Side-chain replacements in a nanobody designed against carbon-monoxide dehydrogenase

The target is the small subunit of a bacterial carbon-monoxide dehydrogenase.

Target sequence: MLLNCSINGIKRTLLIEPHEYLTETLRKAGFTSVKRGCDTGVCGLCTVLANGKPILSCSTLSIRCEGKFIETIEAYGEKAEKFSKFMGEEGADQCGFCSPGFTLTVIGMLKELENPTDNEILHYLNGTLCRCTGYASQLRAIKKFMESEKNNENRF

Starting nanobody, numbered sequentially rather than by an antibody scheme: EVQLLESGGGLVQPGGSLRLSCAASGRVLYINSMAWFRQAPGKERELVSEIYSGGRTKYADSVKGRFTISRDNSKNTLYLQMNSLKPEDTAVYYCNAYNRWYSPPLDYWGQGTLVTVSS

In silico complex, binder last:
């Protein structure tokens, strides 16, 4: 069957199996940054953005993405690399969640909230990701990233 | 591809009002913010006002309290309500659509609409 969607700004028509999950569809299309990391859906390695919101591609049927706007880490290039560097500096990548999925969640959050407070960041993360660490080191990395992006944010 | 078409410019007396519109079409979901810029003859283009996808707005100091930026997402249309117009507001006004998160940033411009404020 055919899936019509947009991936990283490019309209695509993809041949899919009826029961195919989005992770497989994206990997077949060459977006190998999207990975299946656990059986429970809590690891975040399969996370992508759908219409600007983080979703788990490993538990989303590809056909449910008809007409949707999908983003993977490849769209964000050097921003993603910069954030990953801060995650490493803060030791926030120890549990394997320095994945493209967590990076996409943070970017999606910063696009939506624009200069969030610490409490807003934590609230967003608790509402969208597992709580396997408590976020202390991740919060430090996020705040470093926000500070480093400060001049790029303001065009005045 | 995002296409931007401005309208609403014209000649107005000092103290008057105009409302500019910018119709956006194409892949508009890729846009993180929209803005109005203006360029007066012999001057550099300057940012007038910006609205983000979350609804937050910013204004140049010279227009605060007089101009209001707004967006109708159902029509993909950006507006600039300009009140208490002054001769210094005379410029070509440009609509801009922007996404700073992409590498490289997405940056789209309209053709501009002329606003003339004179007696």

All structures and binding effects described here are computed predictions, and none is measured.

The first trial replaces the binder's Tyr98 in CDR3. Against the target, the Tyr98→Asp variant is predicted to perform worse than the starting design. It exchanges an aromatic ring for a small acid, but neither design docks convincingly, so no contacts explain the result. The start remains the running best.

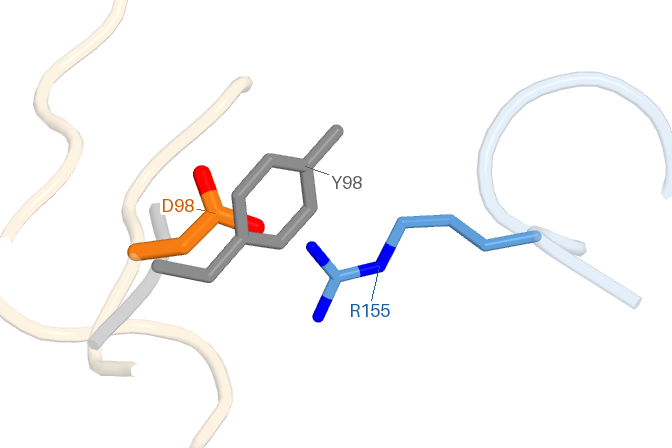
Tyr98→Asp near target Arg155, with the old side chain gray, the new one orange and the target's residues blue. Only one of the repeated predictions is pictured each time, with dashes for its possible hydrogen bonds; the text follows the consensus of the predictions, so the two can differ.

The second trial combines Arg27→Gln in CDR1 with Tyr52→Ser in CDR2, and binding is likely better. A credible pose emerges, in which Gln27 hydrogen-bonds to target Ser6 and rests against Lys11 and Phe69, while Ser52 hydrogen-bonds to target Glu114. Both neutral polar side chains find partners, though their contributions cannot be separated. Both are carried forward.

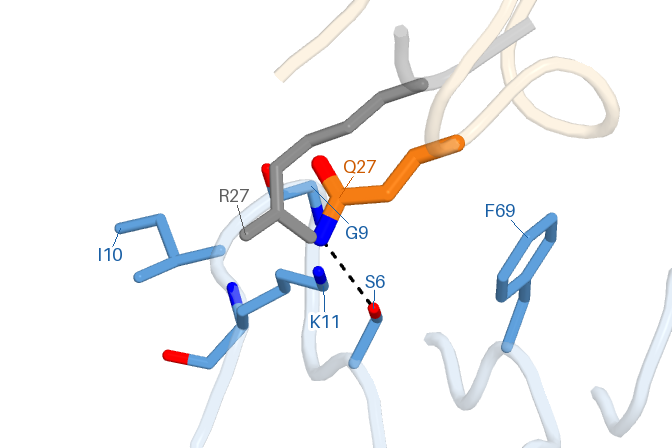
Arg27→Gln with target Ser6, Lys11 and Phe69.

Applied to the running best, Ile31→Gly in CDR1 is predicted to favor binding. Ile31 has no stable partner, whereas the Gly31 backbone hydrogen-bonds to target Lys111. Removing the branched side chain may let the loop settle differently: binder Val28 and Tyr30 now meet target Phe69 and Asn51, respectively, while Gln27 releases Ser6 and Phe69. Gly31 is kept.

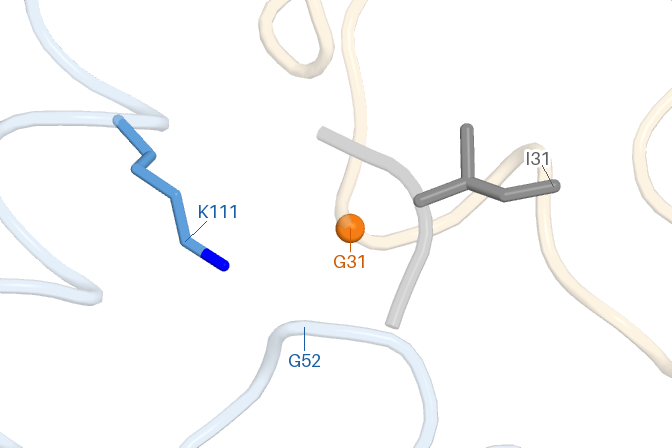
Ile31→Gly with target Gly52 and Lys111, the old binder laid onto the new pose.

The variant carrying Tyr30→Phe in CDR1 and Arg100→His in CDR3 is expected to perform on par with the running best. Phe30 retains target Asn51 and adds Phe69. His100 still lies against target Asn152 and Glu153, but loses both the arginine's salt bridge to Glu149 and its unfavorable proximity to Lys79. Gains and losses may cancel, and neither replacement is retained.

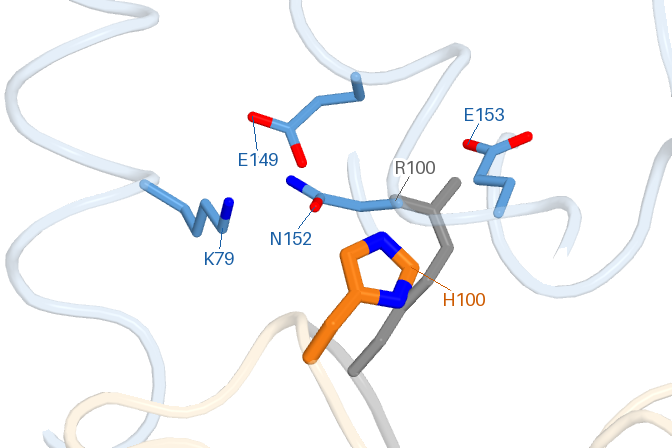
Arg100→His with target Lys79, Glu149, Asn152 and Glu153.

For Gln27→Arg in CDR1 together with Tyr98→Asp in CDR3, the prediction is better binding. Position 27 leaves target Asn51 to hydrogen-bond with the Asn8 backbone and touch Gly9, and binder Val28 forms a backbone hydrogen bond with Gly9. Asp98, like the tyrosine, lies against target Arg155. Both are kept, although Asp98 fared worse in the starting design, which suggests that its effect depends on the surrounding sequence.

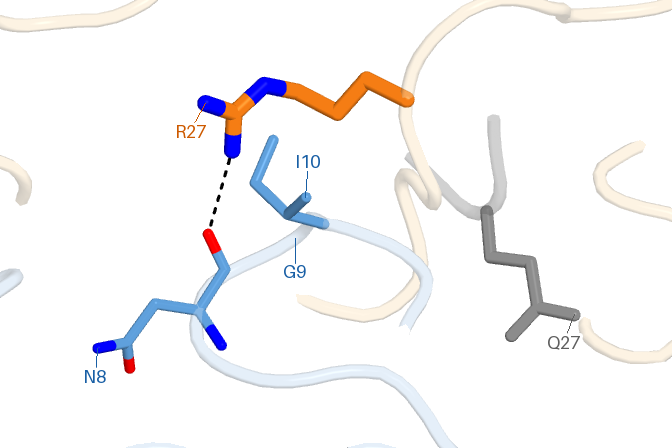
Gln27→Arg with target Asn8, Gly9 and Ile10, the old binder laid onto the new pose.

Introduced alone, Ser33→Pro in CDR1 strongly disfavors predicted binding. The serine only grazes target Arg155, and proline has no lasting partner. Binder Arg27, Val28 and Trp101 lose contact with target Gly9, Ser6 and Glu149, respectively, despite a new salt bridge from Asp98 to Arg155. Proline's constrained backbone may shift the loops in this sequence, and the serine stays.

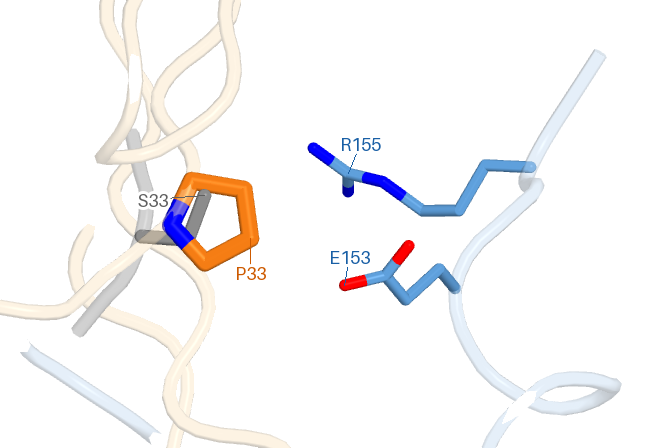
Ser33→Pro with target Glu153 and Arg155.

With Tyr30→Leu and Ala35→Pro, both in CDR1, the variant is predicted to perform far worse than the running best. Tyr30 lies against target Asn51 and Phe69, while leucine scarcely reaches Asn51. Pro35 makes fuller contact with target Arg155 than alanine does, but binder Arg27 loses Asn8 and Gly9. The missing ring or a strained backbone could be responsible, and both replacements are dropped.

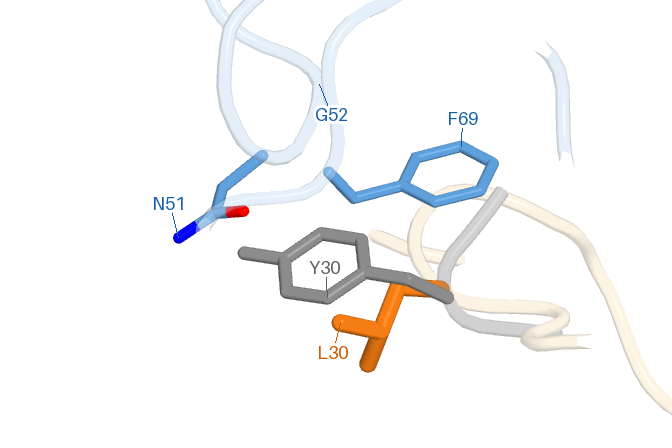
Tyr30→Leu with target Asn51, Gly52 and Phe69.

Pairing Ala35→Leu in CDR1 with Trp101→His in CDR3 likely makes binding much worse, and no reliable pose remains. Ala35 only brushes target Arg155, but Trp101 nestles among Tyr76, Ile107, Leu110, Lys111 and Phe145 and hydrogen-bonds to Glu153. A smaller, more polar histidine plausibly underfills this largely hydrophobic site, although crowding by Leu35 cannot be excluded. Neither is kept.

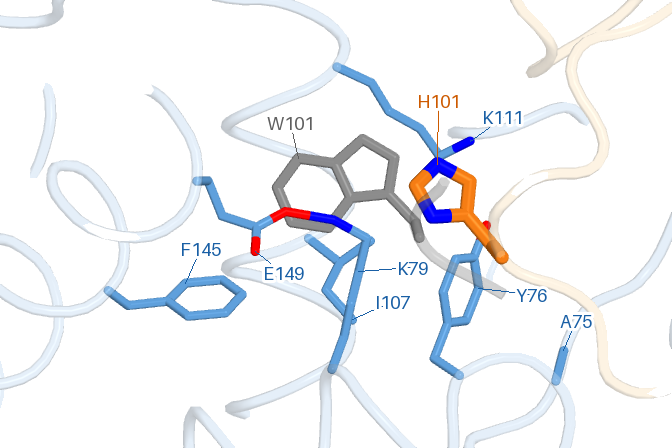
Trp101→His with target Tyr76, Ile107, Lys111 and Phe145.

Applied together in CDR1, Tyr30→Ile and Ser33→Thr are computed to disfavor binding strongly. Ile30 keeps target Phe69 but loses Asn51, and Thr33 remains as marginal to Arg155 as serine. Binder Val28 also loses its packing with target Gly9. The two β-branched side chains may fit this loop poorly, and the pair is discarded.

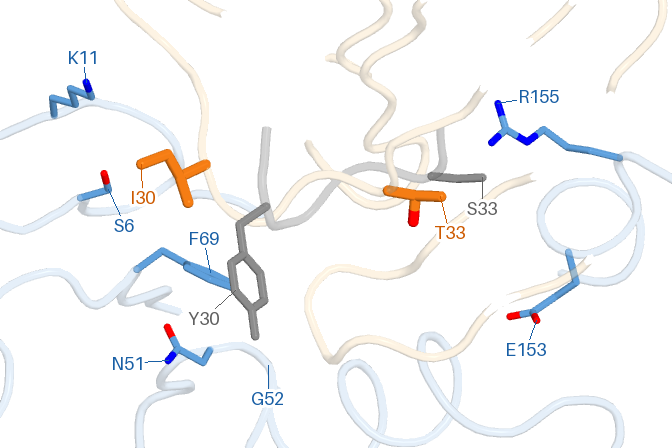
Tyr30→Ile and Ser33→Thr with target Asn51, Phe69 and Arg155.

On its own, the CDR1 variant Tyr30→Gly is expected to perform worse than the running best. Glycine loses target Asn51 and only skims Phe69. This trial isolates position 30 and suggests that the ring contributes by covering both residues, so tyrosine stays.

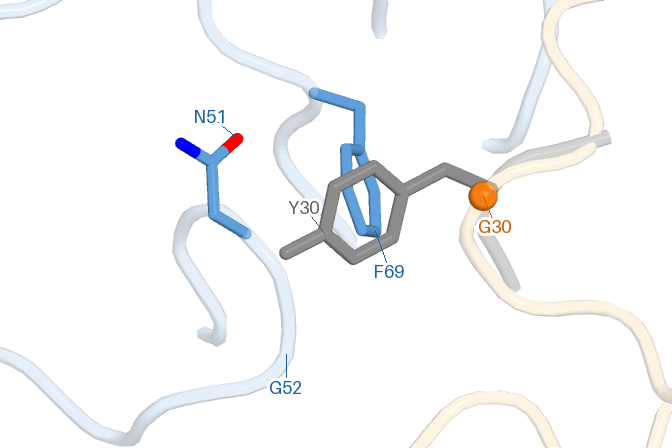
Tyr30→Gly with target Asn51, Gly52 and Phe69.

For Asn32→Tyr with Ser33→Pro, neighbors in CDR1, the likely result is much worse binding. Neither asparagine nor tyrosine at position 32 holds a target contact, and proline again loses the serine's faint touch on target Arg155. Binder Asp98 trades its packing against Arg155 for a salt bridge. The added ring does not appear to offset the proline, and both are dropped.

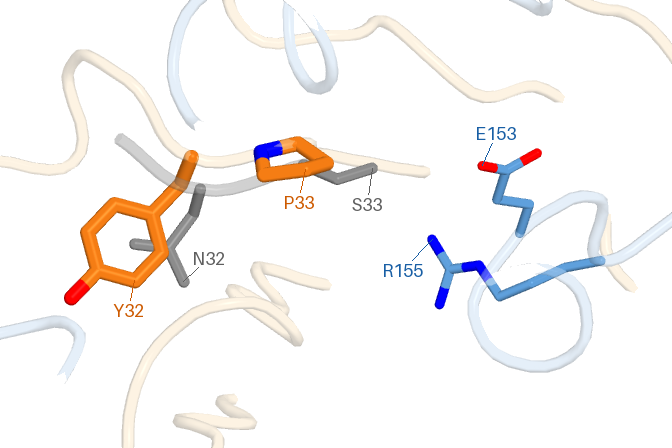
Asn32→Tyr and Ser33→Pro with target Glu153 and Arg155.

Combining Tyr30→Arg in CDR1 with Asn96→Thr in CDR3 strongly disfavors binding in the model, leaving no dependable pose. The replacements remove the ring beside target Asn51 and Phe69 and the amide that hydrogen-bonds to target Arg155. A flexible cation and a shorter hydroxyl side chain may be poor substitutes, but either could cause the loss. The running best is unchanged.

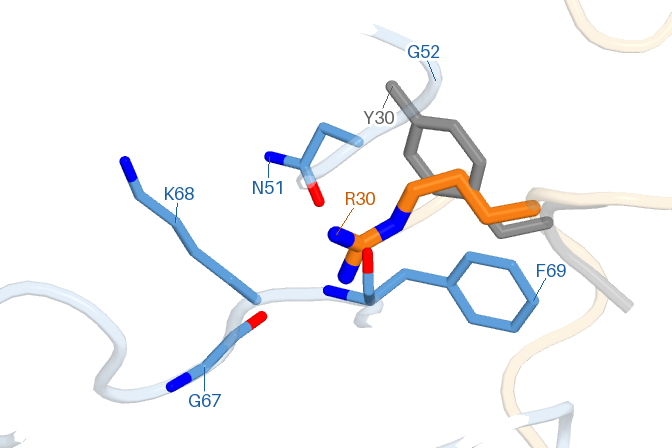
Tyr30→Arg with target Asn51 and Phe69, the variant laid onto the earlier design's pose.

The variant with Ser33→Pro in CDR1 and Leu106→Glu in CDR3 is predicted to perform better than the running best. Neither new residue contacts the target steadily, nor does the original leucine. Instead, binder Tyr102 gains hydrogen bonds to target Tyr76 and Lys111, and Arg100 moves its packing from Arg155 to Glu153. Because proline alone fares much worse, Glu106 makes the difference in this background, perhaps by reseating CDR3. Glutamate is not tested without proline, and both are carried forward.

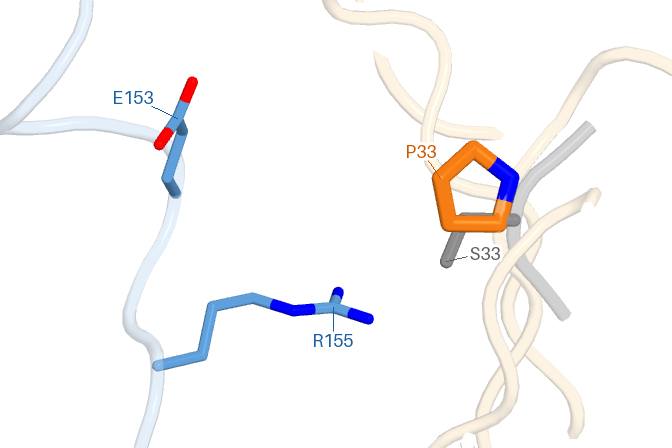
Ser33→Pro with target Glu153 and Arg155.

The prediction for Gly31→Ser in CDR1 with Tyr59→Lys in CDR2 is much worse binding. Ser31 preserves the backbone bond to target Lys111 and adds a hydrogen bond to Glu71, while position 59 stays at the fringe of Phe156. However, binder Arg56 loses its bond to the Glu112 backbone, Lys58 loses its salt bridge to Glu114, and binder Glu50 approaches that like-charged residue. These disruptions probably outweigh the added bond, and neither replacement is kept.

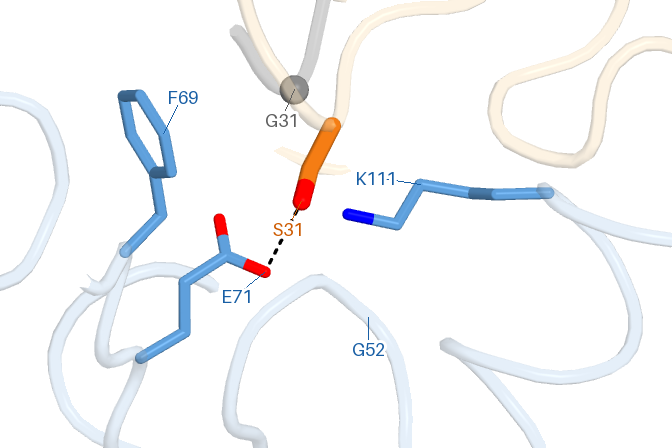
Gly31→Ser with target Glu71 and Lys111.

Applied to the running best, Arg27→Ser in CDR1 with Arg100→Tyr in CDR3 is expected to disfavor binding. Ser27 bonds to the target's Gly9 backbone but gives up Asn8 and Ile10. Tyr100 escapes the like charge of target Arg155 and hydrogen-bonds to Glu149, yet loses the hydrogen bonds to Lys79 and Asn152 and the contact with Glu153. Arginine's reach may matter at either position, and both arginines stay.

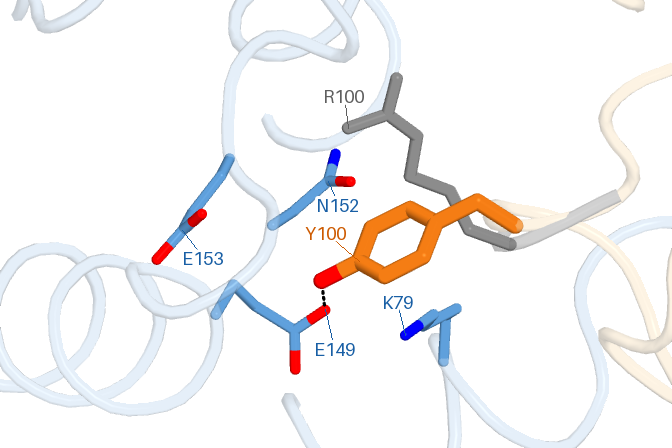
Arg100→Tyr with target Lys79, Glu149, Asn152 and Glu153.

The single CDR3 variant Arg100→Ile is predicted to perform far worse than the running best and has no credible pose. Arg100 lies along target Asn152 and Glu153 and hydrogen-bonds to the Asn152 backbone. Isoleucine is branched and nonpolar, which probably suits this polar surface poorly, whereas the histidine and tyrosine variants at least remain docked. It is not retained.

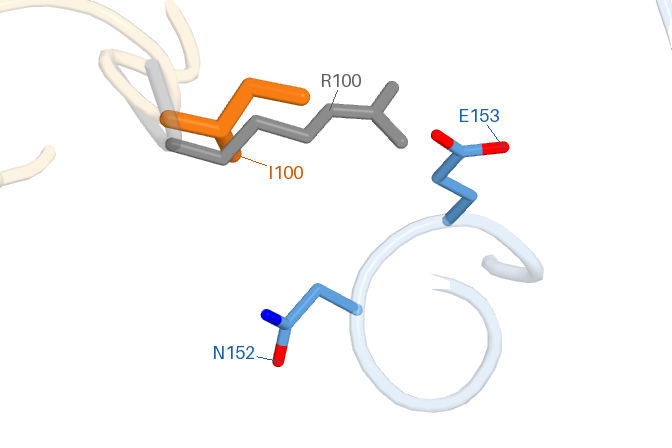
Arg100→Ile with target Asn152 and Glu153.

The best design overall is therefore the one from the thirteenth trial. It carries Ile31→Gly, Ser33→Pro, Tyr52→Ser, Tyr98→Asp and Leu106→Glu, with Arg27 restored. Its interface is confidently modelled, and it is predicted to bind far better than the start.

Final sequence: EVQLLESGGGLVQPGGSLRLSCAASGRVLYGNPMAWFRQAPGKERELVSEISSGGRTKYADSVKGRFTISRDNSKNTLYLQMNSLKPEDTAVYYCNADNRWYSPPEDYWGQGTLVTVSS

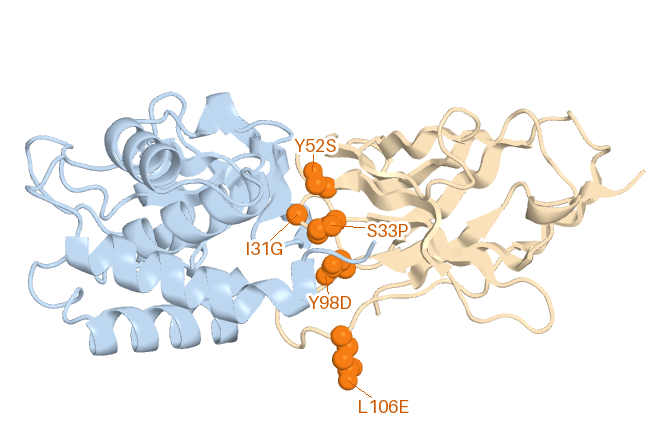
The whole final complex, with the target pale blue, the binder pale orange and the side chains that differ from the start as orange spheres.

For this target, the predictions favor a CDR3 that places a large aromatic residue, Trp101, among the helical target residues Tyr76, Ile107, Leu110, Lys111 and Phe145. Beside it, binder Tyr102 offers a ring and hydrogen bonds to target Glu71, Tyr76 and Lys111, and position 100 prefers a long polar side chain along Asn152 and Glu153. In CDR1, the favored arrangement has Arg27 and Val28 against target residues Asn8 to Lys11, an aromatic residue at position 30 over Asn51 and Phe69, and glycine at position 31. Complementary polar groups complete the interface, with binder Arg56 and Lys58 facing target Glu114, and binder Glu50 and Asn96 facing target Arg155.

The predictions argue against removing the ring at position 30, putting isoleucine at position 100, or introducing Pro33 without Glu106. Shrinking Trp101 and altering Ala35 also look risky, though these are tested only in pairs. An added polar contact is a poor guide by itself, since the salt bridge from binder Asp98 to target Arg155 appears in several variants predicted to bind much worse.